# An antibody against an archaeal Rieske protein

An isoleucine in a surface loop is the landmark of this site on an archaeal Rieske (2Fe-2S) protein. Side chains from both antibody chains gather around it, and acidic residues lie nearby. The structures and changes in binding described here are all predicted, and none is measured.

Target sequence: MPFVKIGKTSDVQNRKGRLFIVNGNRVAVFNVNGEFFAIDSRCPHHGIDLAGGYLNGKIVTCPGHGWEFDLETGENVILPVSVRKYNIKSEGGNLLLEI

Starting antibody Fv: VH: EVKLLESGGGLVKPGGSLKLSCTASGIIVSNSRISWVRQIPEKRLEWVASISGKNTTKYPDSVAGRFTISRDNVRNILYLQMSSLRSEDTALYYCARGRYFSYWGQGTLVTVSS VL: DIVMTQAAFSNPVTLGTSASISCRSTKSLLRENGINYLYWYLQKPGQSPQLLIYQASNRLSGVPNRFSSSGSGTDFTLRISRVEAEDVGVYYCAQGYESPLTFGGGTKLEIK

Predicted complex (target, then binder):
Amino acid sequence: MPFVKIGKTSDVQNRKGRLFIVNGNRVAVFNVNGEFFAIDSRCPHHGIDLAGGYLNGKIVTCPGHGWEFDLETGENVILPVSVRKYNIKSEGGNLLLEI
Amino acid sequence: EVKLLESGGGLVKPGGSLKLSCTASGIIVSNSRISWVRQIPEKRLEWVASISGKNTTKYPDSVAGRFTISRDNVRNILYLQMSSLRSEDTALYYCARGRYFSYWGQGTLVTVSS
Amino acid sequence: DIVMTQAAFSNPVTLGTSASISCRSTKSLLRENGINYLYWYLQKPGQSPQLLIYQASNRLSGVPNRFSSSGSGTDFTLRISRVEAEDVGVYYCAQGYESPLTFGGGTKLEIK
């Protein structure tokens, strides 16, 4: 699958997430100390936007019901559910998403 | 349904080596964080190794440099290579899913004795 | 490392009555997101541990509603209403606030 430029690294503040719409997909992109992660933004419980969730290291907490997801895998840290994980990289100040 | 089954335990002399296996179904080990946790008989549980979906491995000081966690993504098997074994490593060894050990295998017994 | 402390034995209880198991940590397990990173496990005789309660208050699917957890910060209590014979075993608390995850020493539930 090709990498698509979705924005700049400066668009996502350290220890924060931001929503991007890429080819009709809602993608939450997180900046964890200069390393970037991308997952489906929709929390499986009620579709709440994970981009606004709370970060602790590489774990995001859904602001709705407190479900937590591992940014490296897309897996819920307790329950047998997952969100889609996307490959993302930074090159020359640009964010590139494989989609 | 997640299923984890450990094997490879046994009796080994101090200073020896042993390789444990955890066969998984219902999860794909290449995409999951999986850990080894041990239980000294009638004593506490202790985390001893984890591997992330991005192959980051972590160990507590008690086993660092002696234990190595790895996986075979083709066979969907997690391993724990143990070296320089000591009597205090005698324990029941479990593999467990996730950061908070939401699923556990049955365990395999490792006995380190002269 | 955060030390988790439990008494080795519960007060013995009569079947059908309530039991309480305490857990204390050396550091607050409450993060700014309002979540306490405390986990309860049960190890029944001859079995591996099983997760019962995550984030101090949430029962895992299949765990009876007679199990509940209360507390915040450093002091937590697991309560079992209407204790049944199948509830016998060792209950462990563990903290997931920081690495490494650490377990309490376990509390054995005793029935009169």
């Amino acid at each position: 699958m090709p990498f698509v430029k979705i924005g700049k690294t400066s668009d996502v503040q350290n220890r924060k997430g931001r929503l991007f719409i890429v080819n009709g997909n809602r993608v939450a992109v997180f900046n964890v100390n200069g390393e970037f992660f991308a997952i489906d933004s929709r929390c499986p419980h009620h579709g709440i936007d994970l981009a606004g969730g709370y970060l602790n290291g590489k774990i995001v907490t859904c602001p709705g019901h407190g479900w937590e997801f591992d940014l490296e895998t897309g897996e819920n840290v307790i329950l047998p559910v997952s969100v889609r994980k996307y490959n993302i990289k930074s090159e020359g100040g640009n964010l590139l998403l494989e989609i | 349904e997640v299923k984890l089954l450990e094997s490879g335990g046994g009796l080994v002399k101090p200073g020896g080596s042993l390789k444990l296996s955890c066969t998984a179904s219902g999860i794909i080990v290449s995409n999951s964080r999986i850990s080894w946790v041990r239980q000294i008989p009638e004593k506490r549980l202790e985390w001893v190794a984890s591997i992330s979906g991005k192959n980051t491995t972590k160990y507590p000081d008690s086993v660092a440099g002696r234990f190595t966690i790895s996986r075979d993504n083709v066979r969907n098997i997690l391993y724990l290579q143990m070296s320089s074994l000591r009597s205090e490593d005698t324990a029941l060894y479990y593999c467990a899913r996730g950061r908070y050990f939401s699923y556990w295998g049955q365990g395999t017994l490792v006995t380190v004795s002269s | 490392d955060i030390v988790m402390t439990q008494a080795a034995f519960s007060n013995p209880v009569t079947l059908g009555t309530s039991a309480s198991i305490s857990c204390r940590s050396t550091k607050s397990l409450l993060r700014e997101n309002g979540i306490n990173y405390l986990y309860w496990y049960l190890q029944k005789p001859g079995q591996s541990p099983q997760l019962l309660i995550y984030q101090a208050s949430n029962r895992l699917s299949g765990v009876p509603n007679r199990f509940s957890s209360s507390g915040s910060g450093t002091d937590f209590t697991l309560r079992i209403s209407r204790v049944e014979a199948e509830d016998v075993g060792v209950y462990y608390c563990a903290q997931g606030y920081e690495s490494p995850l650490t377990f309490g020493g376990g509390t054995k539930l005793e029935i009169k």

Residues are numbered sequentially along each chain, without an antibody numbering scheme. The isoleucine is target I78, and it meets heavy-chain Y100 and S102 and light-chain Y39, L51 and Y54. Heavy-chain R97 hydrogen-bonds to the backbone of its loop. Among the target's acids, D70 and E72 pair with heavy-chain R33, E75 with heavy-chain S32, and E68 with light-chain Y37 and Q55.

Each design makes one substitution in the reference, the best design so far, which at first is the starting Fv.

## Heavy-chain S32H

S32H, in CDR-H1, ranks about level with the reference. The serine hydrogen-bonds to target E75, and histidine keeps that bond while laying its ring against the glutamate. Meanwhile, heavy-chain R33 loses its salt bridge to target E72. The larger side chain fits but brings no net advantage, and it is not kept.

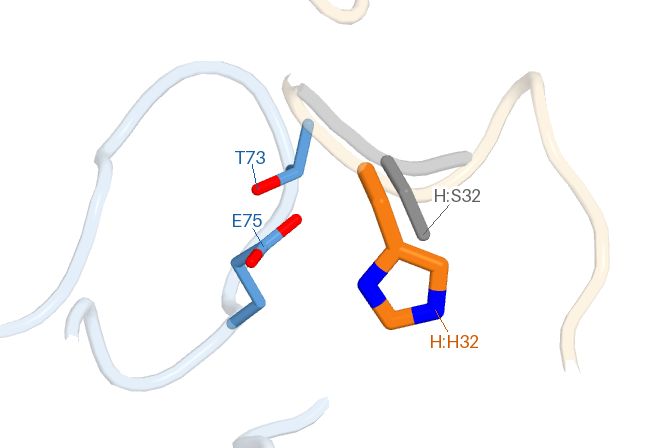
Heavy-chain S32H beside target T73 and E75, with the old side chain in gray, the new one in orange and target residues in blue. Only one of the repeated predictions is pictured each time, with dashes for its possible hydrogen bonds; some don't hold up in repeat predictions, and the text doesn't count them.

## Heavy-chain N55G

With N55G in CDR-H2, the antibody is more likely to bind, by the model. Neither asparagine nor glycine makes a lasting contact with the target, and heavy-chain R33 actually gives up its salt bridges to target D70 and E72. The contacts therefore do not explain the gain. Glycine allows backbone angles that other residues resist, so it may ease a turn in the loop. This design becomes the reference.

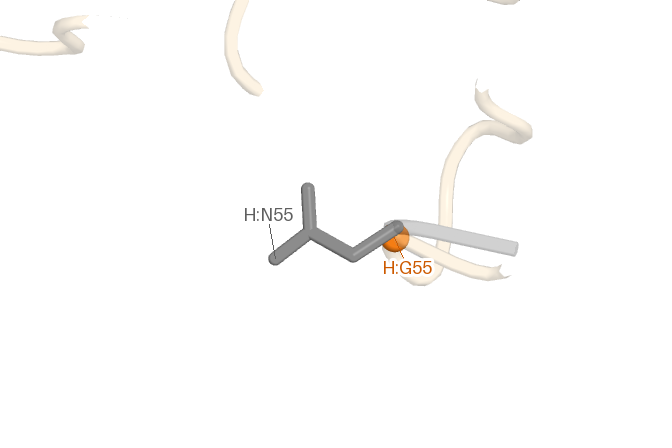
Heavy-chain N55G, with no target residue near enough to be drawn.

## Light-chain Y54N

The framework substitution Y54N ranks far worse. In the reference, the tyrosine rests against target I78, offering a broad aromatic face to a branched hydrocarbon. With asparagine, the model cannot place the antibody reliably, so no new contacts can be described. A short polar amide is probably a poor replacement for this wall of the pocket around the isoleucine. The tyrosine stays.

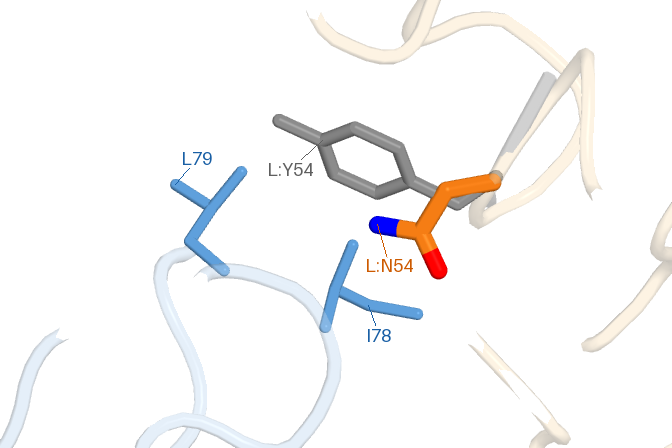
Light-chain Y54N, laid onto the earlier design's pose, with target I78 and L79.

## Light-chain R31P

R31P, in CDR-L1, makes predicted binding much less likely. The arginine lies against target N56, near where light-chain N33 meets target Y54. The proline design has no dependable docked arrangement. Proline both removes the long side chain and constrains the backbone, and either change could unsettle this loop. The reference is unchanged.

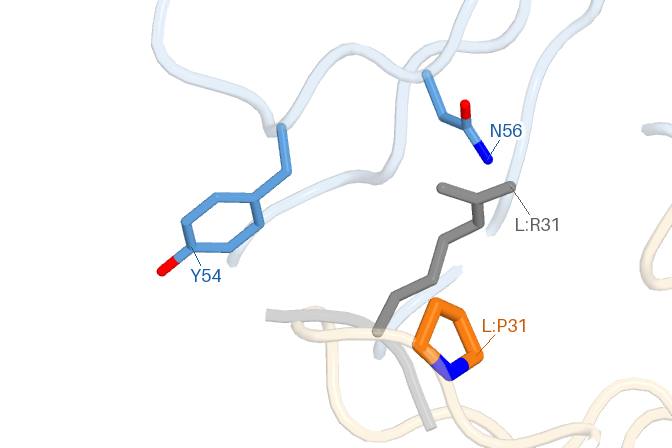
Light-chain R31P with target Y54 and N56.

## Heavy-chain S102R

Placing S102R in CDR-H3 gives a design that ranks worse. Serine both touches target I78 and hydrogen-bonds to its backbone, whereas arginine keeps only the touch. Heavy-chain R97 also loses its bonds to the backbone of target N76 and I78, and heavy-chain S32 loses its bond to target E75.

New contacts, including a salt bridge from heavy-chain R97 to target E75, do not compensate. The likely lesson is that a small hydroxyl lets CDR-H3 sit close to the target's main chain, while a long side chain disturbs the fit. Serine is retained.

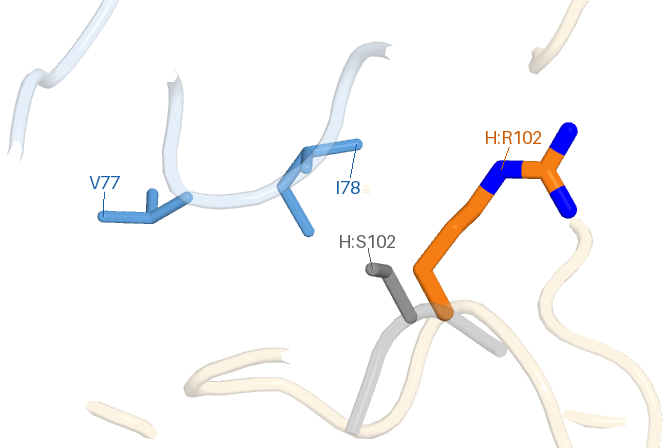
Heavy-chain S102R with target V77 and I78.

## Heavy-chain Y103E

Y103E, at the next position in CDR-H3, also ranks below the reference. The tyrosine only brushes target I78 and P80, and glutamate makes no persistent contact. So little contact is lost that the new charge is a plausible cause, since a carboxylate suits neither these nonpolar neighbours nor a generally acidic site. The substitution is dropped.

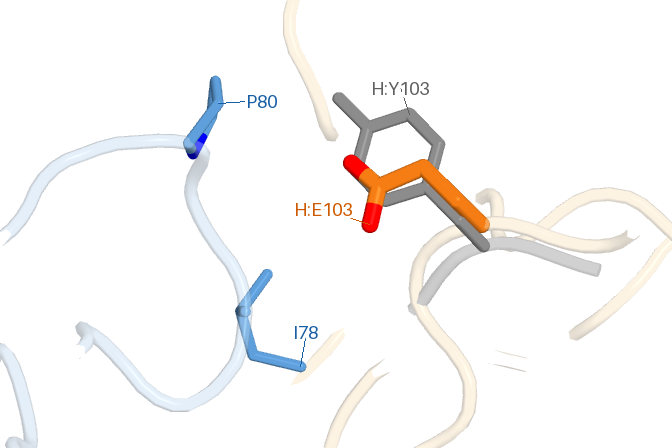
Heavy-chain Y103E with target I78 and P80.

## Light-chain Y97N

By the model, Y97N in CDR-L3 leaves the antibody less likely to bind. Neither residue has a stable contact with the target, so the interface offers no direct explanation. The ring may support neighbouring loops within the antibody. The reference keeps its tyrosine.

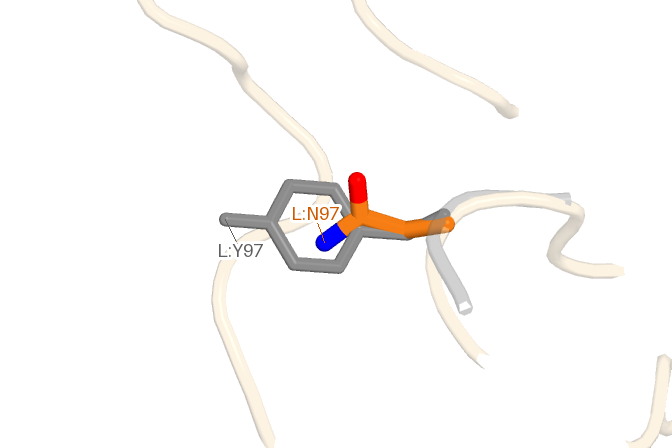
Light-chain Y97N, with no target residue within drawing range.

## Heavy-chain G53P

The CDR-H2 design G53P ranks worse. Glycine just grazes target T73, and proline makes fuller contact with it. Farther away, heavy-chain R97 gains a salt bridge to target E75 but loses its hydrogen bond to the backbone of target L79. Filling the space beside the threonine may displace the antibody or strain a loop that suits glycine. Proline is not adopted.

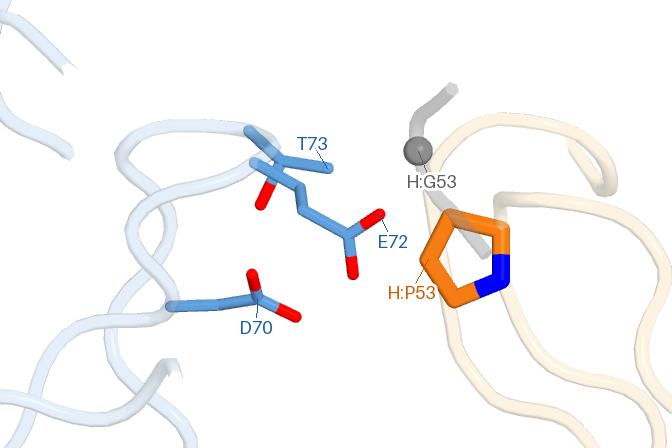
Heavy-chain G53P with target D70, E72 and T73.

## Heavy-chain S32P

S32P, in CDR-H1, ranks better than the reference. The serine's hydrogen bond to target E75 disappears, and proline itself has only glancing contact with target T73 and E75. The gains lie with its neighbours: heavy-chain V29 now settles against both of those residues, and the backbone of heavy-chain R33 hydrogen-bonds to E75.

Proline probably holds CDR-H1 in a shape that presents these groups to the target. That would fit the earlier tie with histidine, which preserves the side-chain bond without imposing such a restraint. S32P joins N55G in the reference.

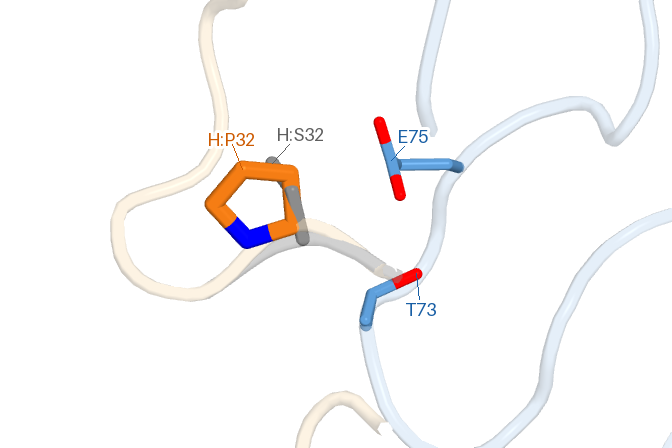
Heavy-chain S32P with target T73 and E75.

## Heavy-chain G53R

With G53R in CDR-H2, the design falls far down the ranking. In the current reference, the glycine backbone hydrogen-bonds to target E72. Arginine lies against target T73 instead, and heavy-chain S52 loses its own bond to E72. The recent CDR-H1 gains suffer too, as heavy-chain V29 leaves T73 and the R33 backbone releases target E75.

A positive charge might seem to suit these acids, but it forms no salt bridge. Together with G53P, this suggests that the loop needs to approach too closely to leave room for a side chain. Glycine remains.

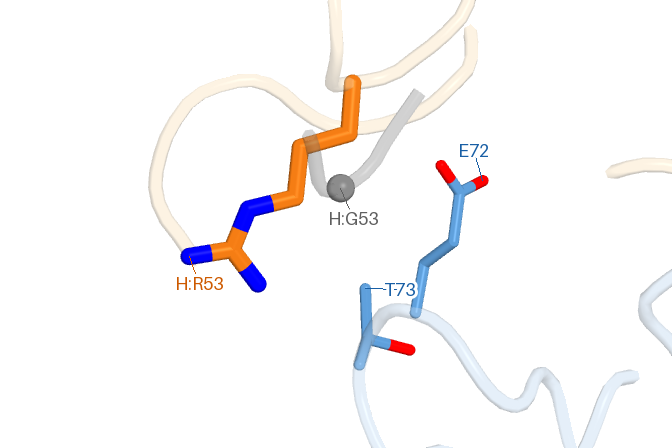
Heavy-chain G53R with target E72 and T73.

## Heavy-chain R97S

The model makes binding far less likely after R97S in CDR-H3. In the reference, the arginine forms a salt bridge with target E75 and hydrogen-bonds to the backbone of target N76, I78 and L79. Serine keeps none of these. The antibody shifts on the target, and the backbones of heavy-chain G53 and K54 lose their bonds to target E72.

Arginine's guanidinium group can donate hydrogen bonds in several directions at the end of a long arm. It appears to anchor the whole arrangement, a role beyond serine's reach, and it stays in place.

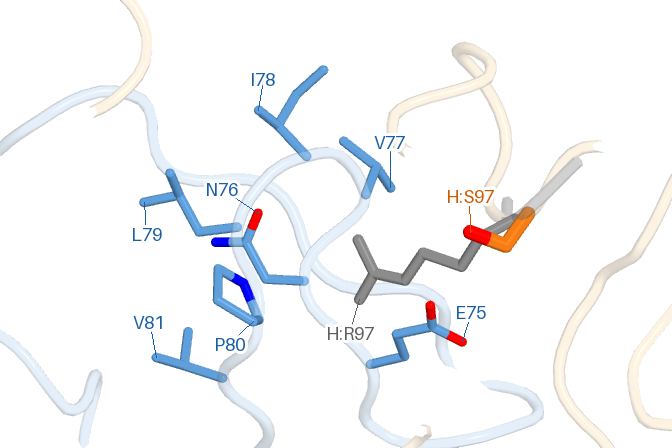
Heavy-chain R97S with the target stretch from E75 to V81.

## Heavy-chain R33Y

R33Y, in CDR-H1, moves ahead of the reference in the ranking. The arginine's original salt bridges have been absent since N55G, leaving a backbone hydrogen bond to target E75 that tyrosine preserves. Heavy-chain R99 also regains the salt bridge to target D70 that it has in the starting design.

Removing an unpaired positive charge may make it easier for R99 to engage the aspartate. The tyrosine ring gains no target contact of its own, so the benefit is probably indirect. R33Y is carried forward with N55G and S32P.

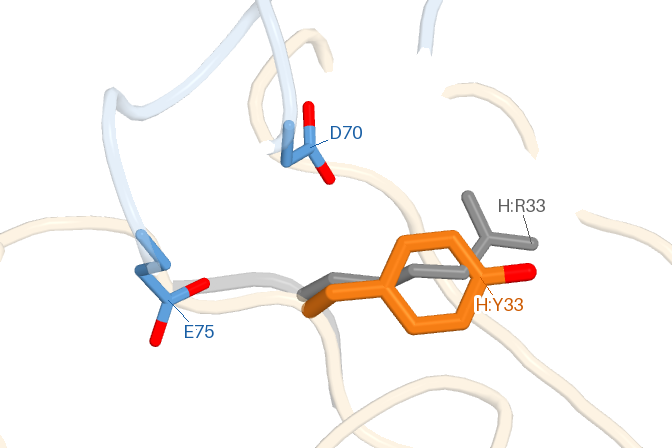
Heavy-chain R33Y with target D70 and E75.

## Light-chain L60F

L60F, in CDR-L2, leaves the ranking essentially unchanged. Leucine skims target I78 and L79, while phenylalanine sits more fully against both. The ring suits these nonpolar partners, but extra cover may add little where the isoleucine is already well surrounded. Leucine is kept.

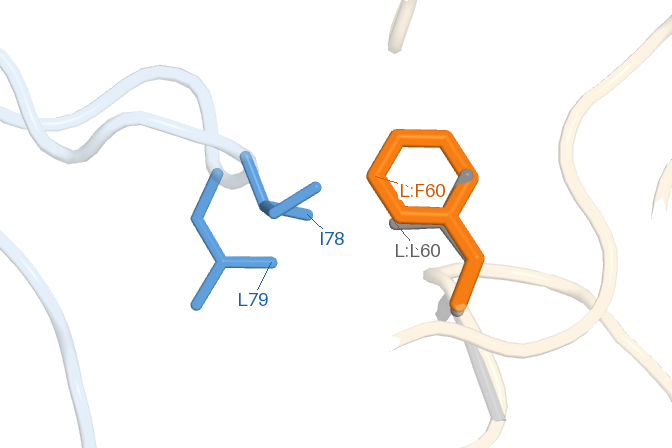
Light-chain L60F with target I78 and L79.

## Heavy-chain R99Q

The CDR-H3 design R99Q is about as likely to bind as the reference, by the model. Arginine lies along target I59 and forms a salt bridge with target D70. Glutamine keeps the I59 contact, adds one with target V77 and reaches D70 through a neutral hydrogen bond. A long side chain with a donor at its tip thus seems sufficient, charged or not. The reference retains arginine.

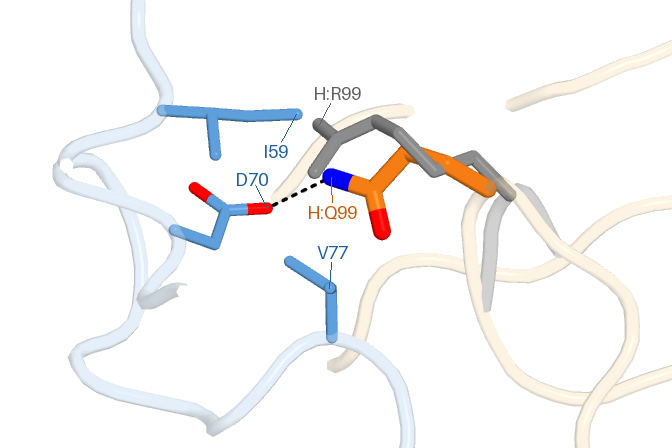
Heavy-chain R99Q with target I59, D70 and V77.

## Heavy-chain Y103R

Y103R, in CDR-H3, ranks roughly even with the reference. Tyrosine now rests against target P80, and arginine gives up that contact without making another, although light-chain Y54 gains one with target L79. The ring appears dispensable. The contrast with Y103E points to negative charge as the earlier problem, though the two designs have different references. This substitution is not kept.

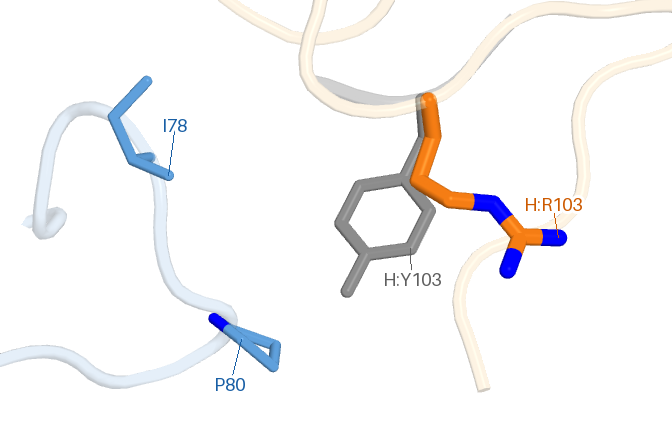
Heavy-chain Y103R with target I78 and P80.

## The resulting antibody

The best design overall carries heavy-chain S32P, R33Y and N55G with the original light chain. It ranks far better than the start, and its interface is predicted with confidence.

Final Fv: VH: EVKLLESGGGLVKPGGSLKLSCTASGIIVSNPYISWVRQIPEKRLEWVASISGKGTTKYPDSVAGRFTISRDNVRNILYLQMSSLRSEDTALYYCARGRYFSYWGQGTLVTVSS VL: DIVMTQAAFSNPVTLGTSASISCRSTKSLLRENGINYLYWYLQKPGQSPQLLIYQASNRLSGVPNRFSSSGSGTDFTLRISRVEAEDVGVYYCAQGYESPLTFGGGTKLEIK

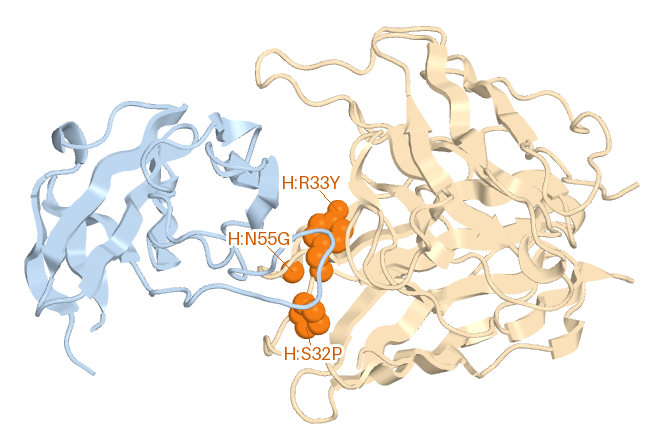
The whole final complex, with the target in pale blue, the antibody in pale orange and side chains that differ from the start as orange spheres.

## What this target wants from a binder

The predictions favor a nonpolar, largely aromatic pocket for target I78, built from light-chain Y39, L51 and Y54 and heavy-chain Y100. Of these, only Y54 is varied, and its ring appears important. The backbone around I78 calls for hydrogen-bond donors: a long arginine at heavy-chain 97, which also pairs with target E75, and a small serine at heavy-chain 102.

Target E72 and E75 are well served by the antibody's main chain. The favored heavy-chain loops have proline at 32, tyrosine at 33 and glycine at 53 and 55. Target D70 accepts either arginine or glutamine at heavy-chain 99. On the light chain, Y37 and Q55 supply hydrogen bonds to target E68 but are untested, while R31 and Y97 are best left in place.

The predictions argue against bulk at heavy-chain 53 and 102, an acid at heavy-chain 103, proline at light-chain 31, and short polar replacements for heavy-chain R97 or light-chain Y54. Although the site is acidic, none of the added arginines improves predicted binding. The model favors a close fit between loops over additional positive charge.